Substitutions in a minibinder against a Kribbella ABM domain-containing protein

Target sequence: MGILVRAEFVVRDGVEQEFAAAVRALLGRVAEEAGTLRYDWFRGPGYVVALEEYADSAAVLAHQEHVGDVLAQVFELAELTVLQVHGEVSPELRELLDSMPMAEVFPPLG

Starting binder sequence: NEEEIAEALRIIIDILEKLLKIKKNGMDNPSDIRQFDALMFVLIISIRRLRRLLKKEEKDDGDDDEEEEEEEEEEEEQ

The predicted pose of the binder on its target:
């Protein structure tokens, strides 16, 4: 099993259309990424959920580099409140996640 | 190439402007702090990309004094 990510965003008032456009841009970008296996967005009660799957930590990093410009827009349009990363996270990815207080890493059970 | 480096720089500058705006407004509430931290993450990723692009161009210039690739070229997380 690769890396599974669950993120929650609270979209700022009045920018729902801009946020939706940024998500569409992300979806277009991830279609080009061989290591991004799933990238799905869902509506929650007062927030939005992203469920993501990557082949490995390198694929996570490659995605983040590839879409960094759009991610900056997303973070301006919405507050990232939850970031849950599941799997065997490389030291490099772990170091980056440690810089984010909302990030939580869940290693494999066995 | 130089076009990729210029684009990487434009992205970094845009992120820095966003960070400065949040700092100027005061970081008194958890929402502003979370936004700042999220943008800092994107900045770090963008700087890592820029470093990788610059290292590639340095290598292409034929500077063979660098035996190690700077595997820790992500001196990262600055």
């Amino acid at each position: 099993m690769g890396i599974l990510v669950r993120a929650e965003f609270v979209v700022r008032d009045g920018v729902e259309q801009e946020f939706a456009a940024a998500v569409r841009a992300l979806l277009g970008r991830v279609a080009e990424e061989a290591g991004t296996l799933r990238y799905d967005w869902f509506r929650g009660p007062g927030y939005v959920v992203a469920l993501e799957e990557y082949a490995d930590s390198a694929a996570v990093l490659a995605h983040q580099e590839h879409v960094g410009d759009v991610l900056a827009q997303v973070f301006e349009l919405a507050e990232l409140t939850v970031l849950q990363v599941h799997g065997e996270v490389s030291p490099e990815l772990r170091e980056l996640l440690d810089s984010m207080p909302m990030a939580e890493v869940f290693p494999p059970l066995g | 190439n130089e076009e990729e480096i210029a684009e990487a720089l434009r992205i970094i500058i845009d992120i820095l402007e966003k960070l400065l705006k949040i700092k100027k407004n005061g970081m008194d509430n958890p929402s502003d702090i979370r936004q700042f931290d999220a943008l800092m993450f994107v900045l770090i990723i963008s700087i890592r990309r820029l470093r990788r692009l610059l290292k590639k161009e340095e290598k292409d210039d034929g500077d063979d004094d660098e035996e190690e690739e700077e595997e820790e070229e992500e001196e990262e997380e600055q």

All structures and effects on binding described here were predicted by computation, and none was measured.

1. The first variant changed binder alanine 38 to arginine. Ala38, in the second helix, rested against target Phe75. Predicted affinity was much lower, and the starting design remained the parent sequence. No reliable complex emerged, so the new contacts could not be read, but a long, charged side chain probably fitted badly where a methyl group had met an aromatic ring.

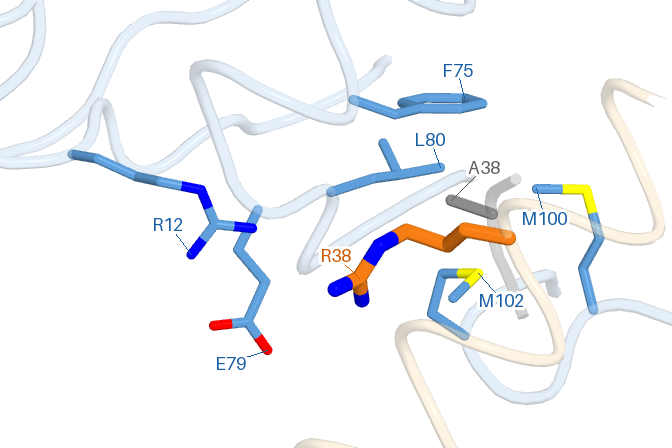
Binder alanine 38 to arginine near target Phe75, Leu80 and Met100, with the old side chain gray, the new one orange and target residues blue. Here and below, any dashes link polar atoms that lie close in one sampled model; a bond that most other predictions lack is treated as absent in the text.

2. Further along that helix, binder Arg49 lay against target Glu65, and this variant took arginine 49 to tyrosine. The substitution was predicted to be deleterious and was dropped. The binder's placement became uncertain. Tyrosine removed a positive charge beside an acidic residue and introduced a rigid ring, either of which could have been responsible.

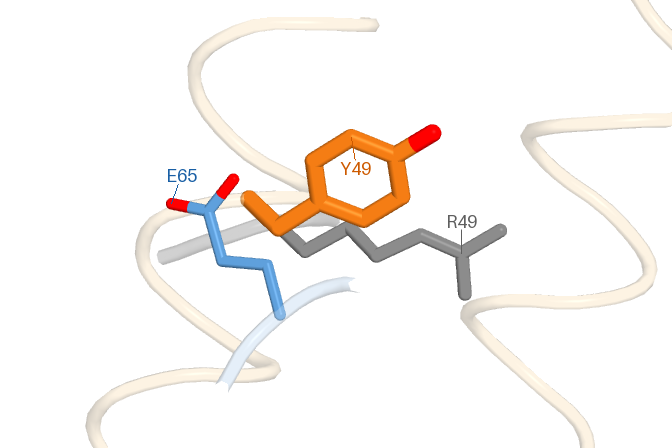
Binder arginine 49 to tyrosine, with target Glu65.

3. Next door, binder arginine 48 to tyrosine replaced a residue that formed a salt bridge with target Glu92. This variant was a poorer predicted binder than the parent sequence, which was kept. It gave no trustworthy model of the complex. The simplest inference was that the ion pair mattered, since a neutral phenol could not reproduce it.

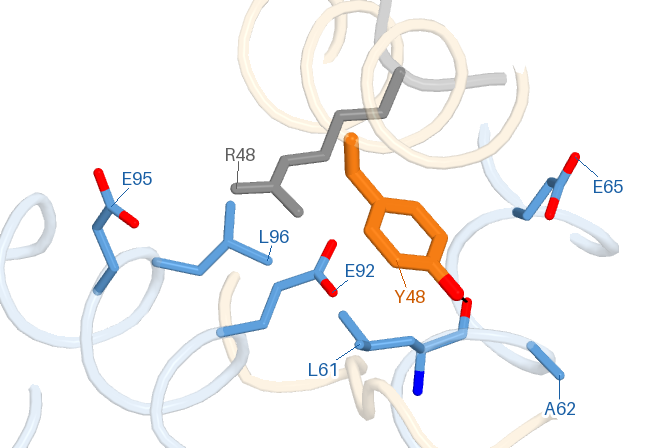
Binder arginine 48 to tyrosine, with target Glu92, Glu95 and Leu96.

4. Binder arginine 49 to lysine altered the side chain lying on target Glu65. The substitution was predicted to be neutral and was not adopted. Lys49 still touched Glu65, although the binder settled in a somewhat different position. Set beside the tyrosine result, this suggested that a long, flexible, positive side chain was what counted, with no special need for the guanidinium group.

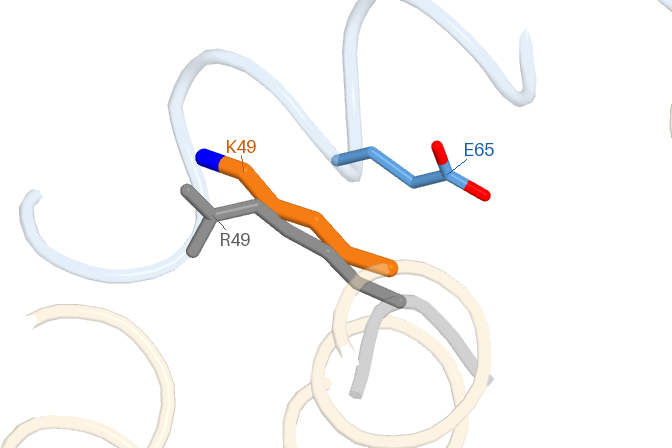
Binder arginine 49 to lysine beside target Glu65.

5. Binder arginine 48 to tryptophan exchanged the salt-bridge partner of target Glu92 for an indole. The result was a large predicted loss, and the parent sequence stood. Again the binder could not be placed with any assurance. Both aromatics at this position removed the charge, and the bulkier one fared worse, so crowding may have added to the cost.

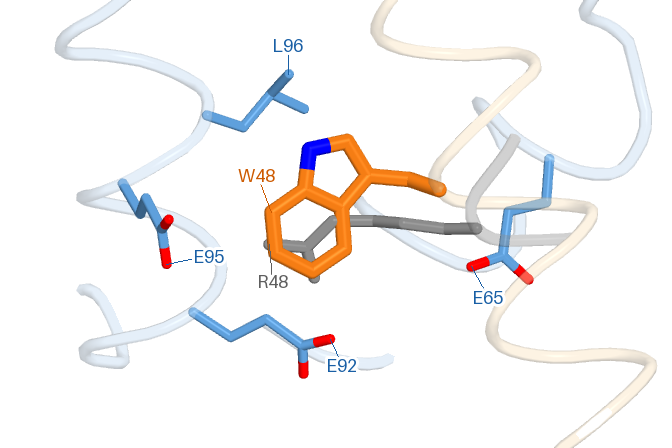
Binder arginine 48 to tryptophan near target Glu65, Glu92, Glu95 and Leu96.

6. This variant combined valine 42 to alanine, arginine 49 to alanine and glutamate 77 to aspartate in the binder. Val42 had contacted target Gly68, Leu71 and Phe75, Arg49 had touched target Glu65, and Glu77, in the acidic tail, had sat near the like charge of target Glu95. Predicted affinity was lower, and none was retained. The binder moved, with Ala42 meeting target Ala72 and Phe75, Ala49 staying on Glu65 and Asp77 making no lasting contact; binder Phe41 also reached Phe75. Reduced hydrophobic bulk at 42 and lost charge at 49 were both plausible causes, but could not be separated.

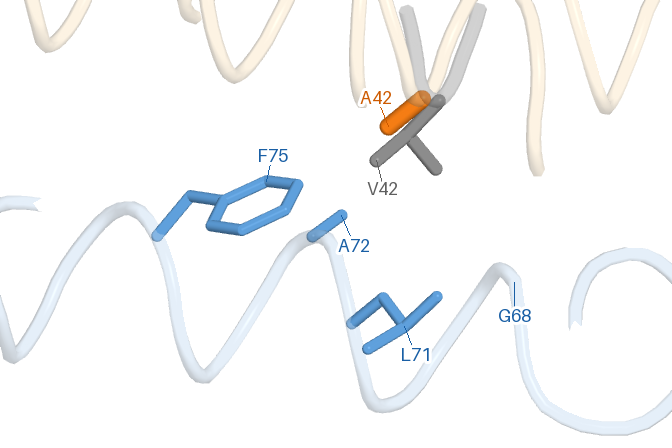
Binder valine 42 to alanine, with target Gly68, Leu71, Ala72 and Phe75.

7. Binder valine 42 to leucine, made alone, lengthened the side chain facing target Gly68, Leu71 and Phe75. It was predicted to be beneficial, and the variant became the parent sequence. Leu42 nestled against Leu71, Ala72 and Phe75. Binder Ile11 picked up target Gly68 and binder Ile45 reached target Leu61, while binder Ile15 left Ala72. The extra carbon probably filled this nonpolar patch more completely, with the small glycine and alanine leaving room on the target helix.

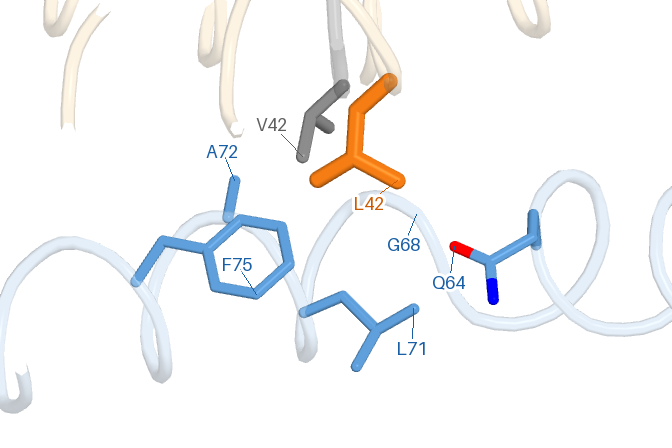
Binder valine 42 to leucine among target Gln64, Gly68, Leu71, Ala72 and Phe75.

8. The binder next received aspartate 14 to serine, alanine 38 to asparagine and arginine 49 to glycine. Asp14, in the first helix, had only grazed target Asp69 and Ala72, while Ala38 and Arg49 had lain on target Phe75 and Glu65, respectively. Together they were predicted to destabilize the complex and were discarded. Asn38 touched target Phe75 and Leu80 and hydrogen-bonded to the Leu80 backbone, but Ser14 had no stable partner and Gly49 scarcely reached Glu65. As the binder shifted, its first helix lost contacts, including the salt bridge from Lys21 to target Glu76. The new hydrogen bond apparently did not offset such losses, though no single substitution could be blamed.

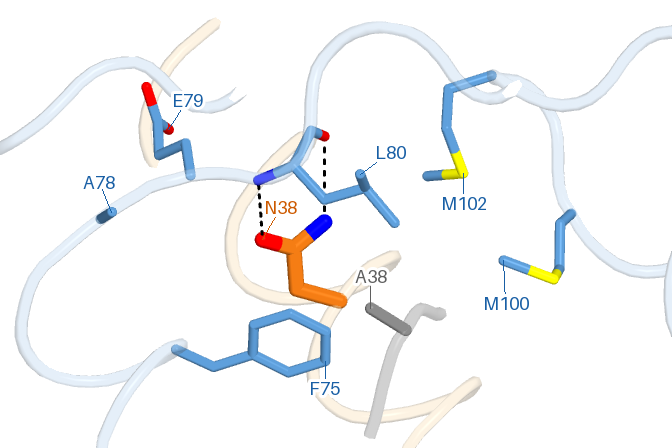
Binder alanine 38 to asparagine near target Phe75, Glu79, Leu80 and Met100.

9. Binder arginine 49 to asparagine put a short amide in place of the residue touching target Glu65. Predicted affinity fell sharply, leaving the parent sequence unchanged. No dependable binding arrangement was found. Asparagine lacked the reach and charge that lysine had preserved, and its low helix propensity may have compounded the problem.

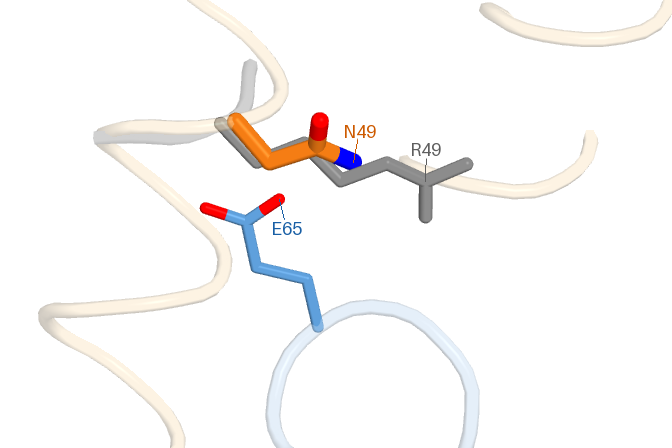
Binder arginine 49 to asparagine, with target Glu65.

10. Binder glutamate 7 to aspartate, arginine 34 to lysine and arginine 49 to tyrosine came together. Glu7, in the first helix, had no regular target partner; Arg34, in the second, lay against target Glu79 and Met102 and formed a salt bridge with Glu79; Arg49 touched target Glu65. The variant was a much poorer predicted binder and was set aside. Its model was too uncertain to interpret. Tyr49 had already been unfavorable alone, so the two conservative substitutions could not be judged individually.

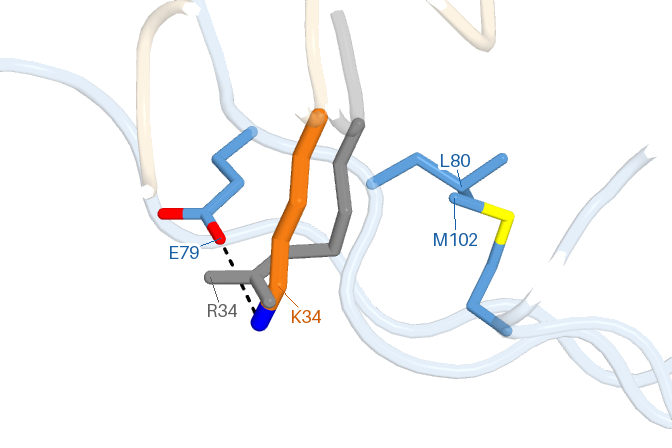
Binder arginine 34 to lysine near target Glu79, Leu80 and Met102.

11. Binder leucine 42 to glutamine placed a polar group where Leu42 had met target Leu71, Ala72 and Phe75. This gave a predicted loss, and leucine stayed. In a repositioned complex, Gln42 hydrogen-bonded to the backbone of target Gln64 and touched Gly68, Leu71 and Phe75. The contacts of binder Ile11 with target Gly68 and binder Ile45 with target Leu61, which had arrived with leucine, disappeared. Partly burying an amide in a nonpolar patch likely cost more than the hydrogen bond returned.

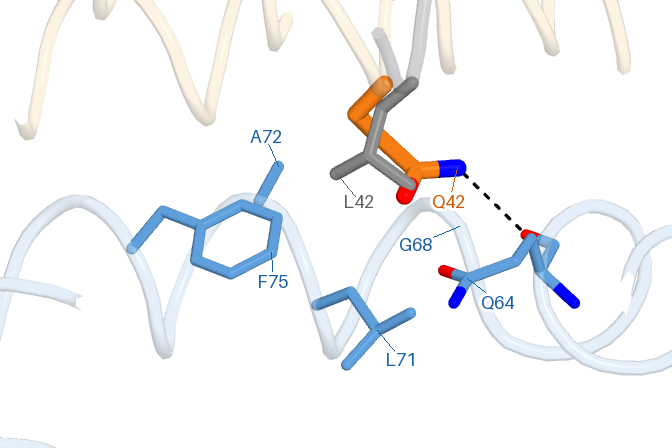
Binder leucine 42 to glutamine, with target Gln64, Gly68, Leu71, Ala72 and Phe75.

12. In the binder's tail, glutamate 77 to leucine changed a residue that had no persistent target contact in the parent sequence. Predicted affinity was essentially unchanged, and the substitution was not kept. The binder's position altered, but Leu77 found no steady partner either, suggesting that this residue contributed little to the interface.

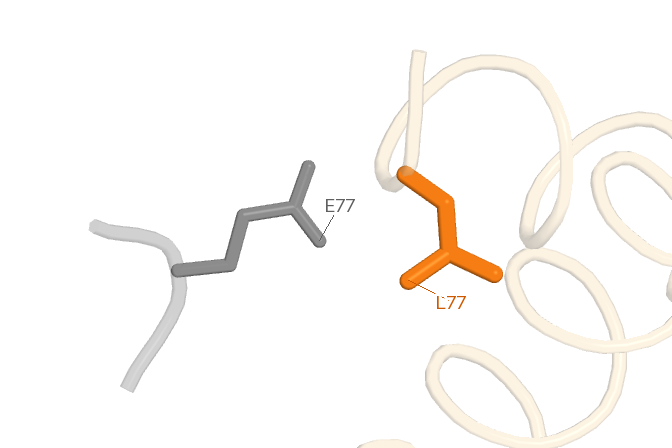
Binder glutamate 77 to leucine, with the old binder overlaid on the new pose and no target residue near enough to draw.

13. Binder serine 46 to histidine enlarged a second-helix residue that had made no consistent contact with the target. A large predicted gain followed, making this the new parent sequence. His46 hydrogen-bonded to the backbone of target Gln64 and lay against Glu65. The binder readjusted, so that its Leu42 reached target Gly68 and its Gln35 bonded to the backbone of target Glu76, while its Asp37 left target Pro101 and its Ile45 left Glu65. Histidine seemed to span a gap that serine could not, engaging the Gln64 backbone as Gln42 had done, but without sacrificing the leucine.

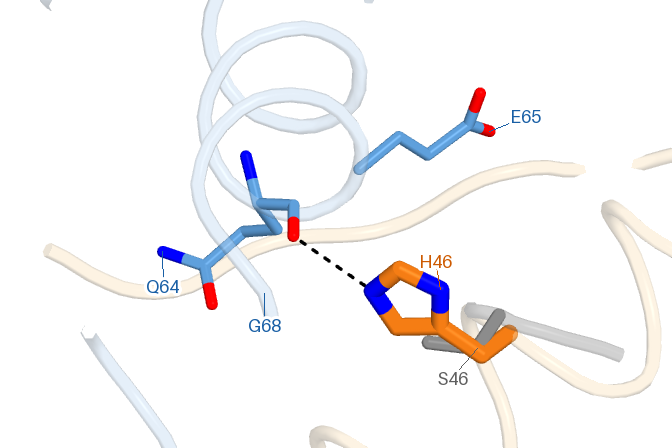
Binder serine 46 to histidine beside target Gln64, Glu65 and Gly68.

14. Near the start of the binder's second helix, serine 31 to alanine, glutamine 35 to serine and aspartate 37 to tyrosine were introduced together. Ser31 had hydrogen-bonded to target Glu79, Gln35 had bonded to the backbone of target Phe75 and Glu76, and Asp37 had just brushed target Met100, Pro101 and Met102. The combination was predicted to stabilize the complex, and all three entered the parent sequence. Ala31 touched Glu79 and used its backbone to hydrogen-bond with target Arg12 and Glu79. Ser35 also bonded to Arg12 and kept the Phe75 backbone bond, while Tyr37 lay on Pro101. A shorter side chain may have made room for Arg12, and aromatic rings commonly pair well with proline, but the credit could not be divided.

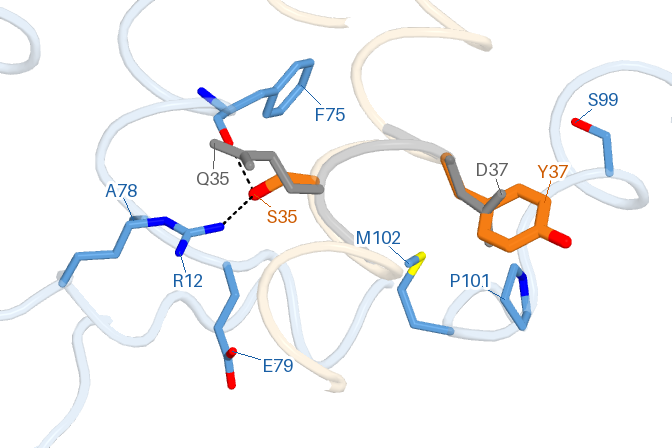
Binder glutamine 35 to serine and aspartate 37 to tyrosine, with target Arg12, Phe75, Glu79 and Pro101.

15. Binder alanine 38 to tyrosine brought a ring to the position resting on target Phe75. It was predicted to be strongly deleterious, so alanine remained. Tyr38 hydrogen-bonded to target Gln64 and touched Phe75 and Met100, yet binder Ile11, Leu39 and Phe41 lost contact with target Gly68, Phe75 and Leu97, respectively. The ring probably wedged the surfaces apart. With the arginine and asparagine variants, this pointed to a site with little room to spare.

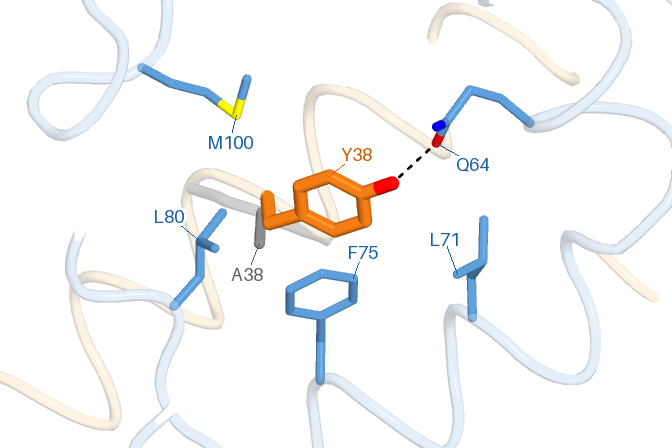
Binder alanine 38 to tyrosine among target Gln64, Leu71, Phe75, Leu80 and Met100.

16. This variant carried binder aspartate 14 to proline, arginine 34 to glutamate and tyrosine 37 to methionine. Asp14 had lightly touched target Ala72; Arg34 had contacted target Glu79, Thr81 and Met102, pairing its charge with Glu79; Tyr37 had lain on target Pro101. Predicted affinity was far lower, and the parent sequence was retained. Glu34 still touched Thr81 and Met102 but now set a negative charge beside Glu79. Met37 stayed on Pro101, and Pro14 made no sustained contact. Charge repulsion and a proline within the first helix were both likely liabilities, though neither was tested alone.

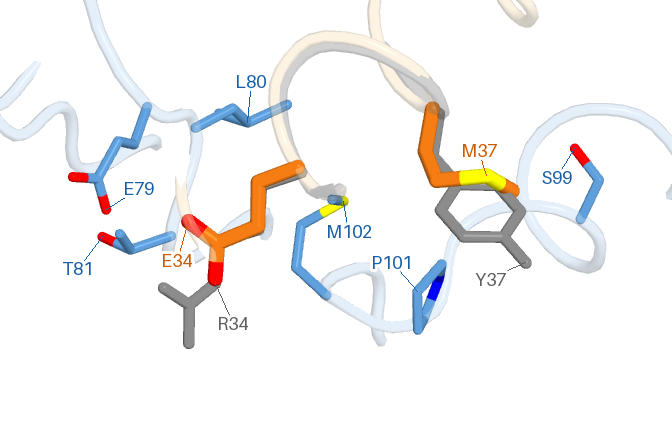
Binder arginine 34 to glutamate and tyrosine 37 to methionine near target Glu79, Thr81, Pro101 and Met102.

The best design was variant 14, which carried Ala31, Ser35, Tyr37, Leu42 and His46. It had a confidently modelled interface and was a far better predicted binder than the starting design.

Final binder sequence: NEEEIAEALRIIIDILEKLLKIKKNGMDNPADIRSFYALMFLLIIHIRRLRRLLKKEEKDDGDDDEEEEEEEEEEEEQ

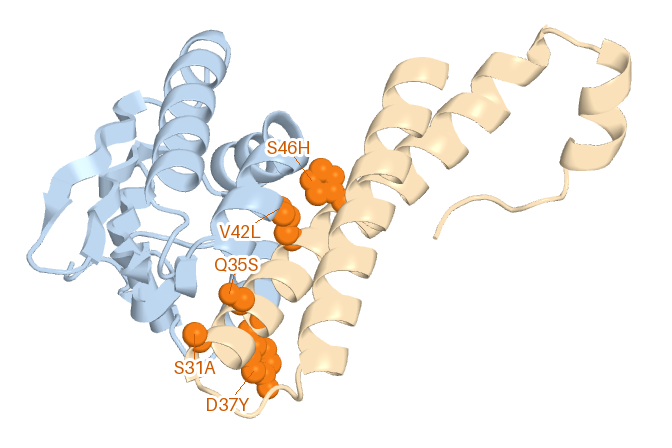
The whole final complex, with the target pale blue, the binder pale orange and side chains that differ from the start shown as orange spheres.

Overall, the predictions favored a binder whose second helix presented a closely fitted nonpolar center. Leucine at 42 best suited target Leu71, Ala72 and Phe75, and a small alanine at 38 suited Phe75. Binder Leu39, Phe41, Ile44 and Ile45, never varied, extended this surface across target Phe75, Leu61, Leu96, Leu97 and Met100. Histidine at 46, reaching the target Gln64 backbone, gave the largest predicted gain. Binder Ala31, Ser35 and Tyr37 were favored as a group, engaging target Arg12, Glu79 and Pro101.

Around that center, the predictions favored positive side chains facing the target's glutamates: arginine at 48 for Glu92 and Glu95, arginine or lysine at 49 for Glu65 and, on less direct evidence, arginine at 34 for Glu79. Binder Arg52 added a salt bridge to target Glu65, and binder Lys18 and Lys21 paired with target Glu76. The predictions argued against bulk at 38, a polar amide at 42, aromatics at 48, uncharged residues at 49 and, more tentatively, an acid at 34 or proline at 14. A new hydrogen bond was not enough when the surrounding contacts were lost.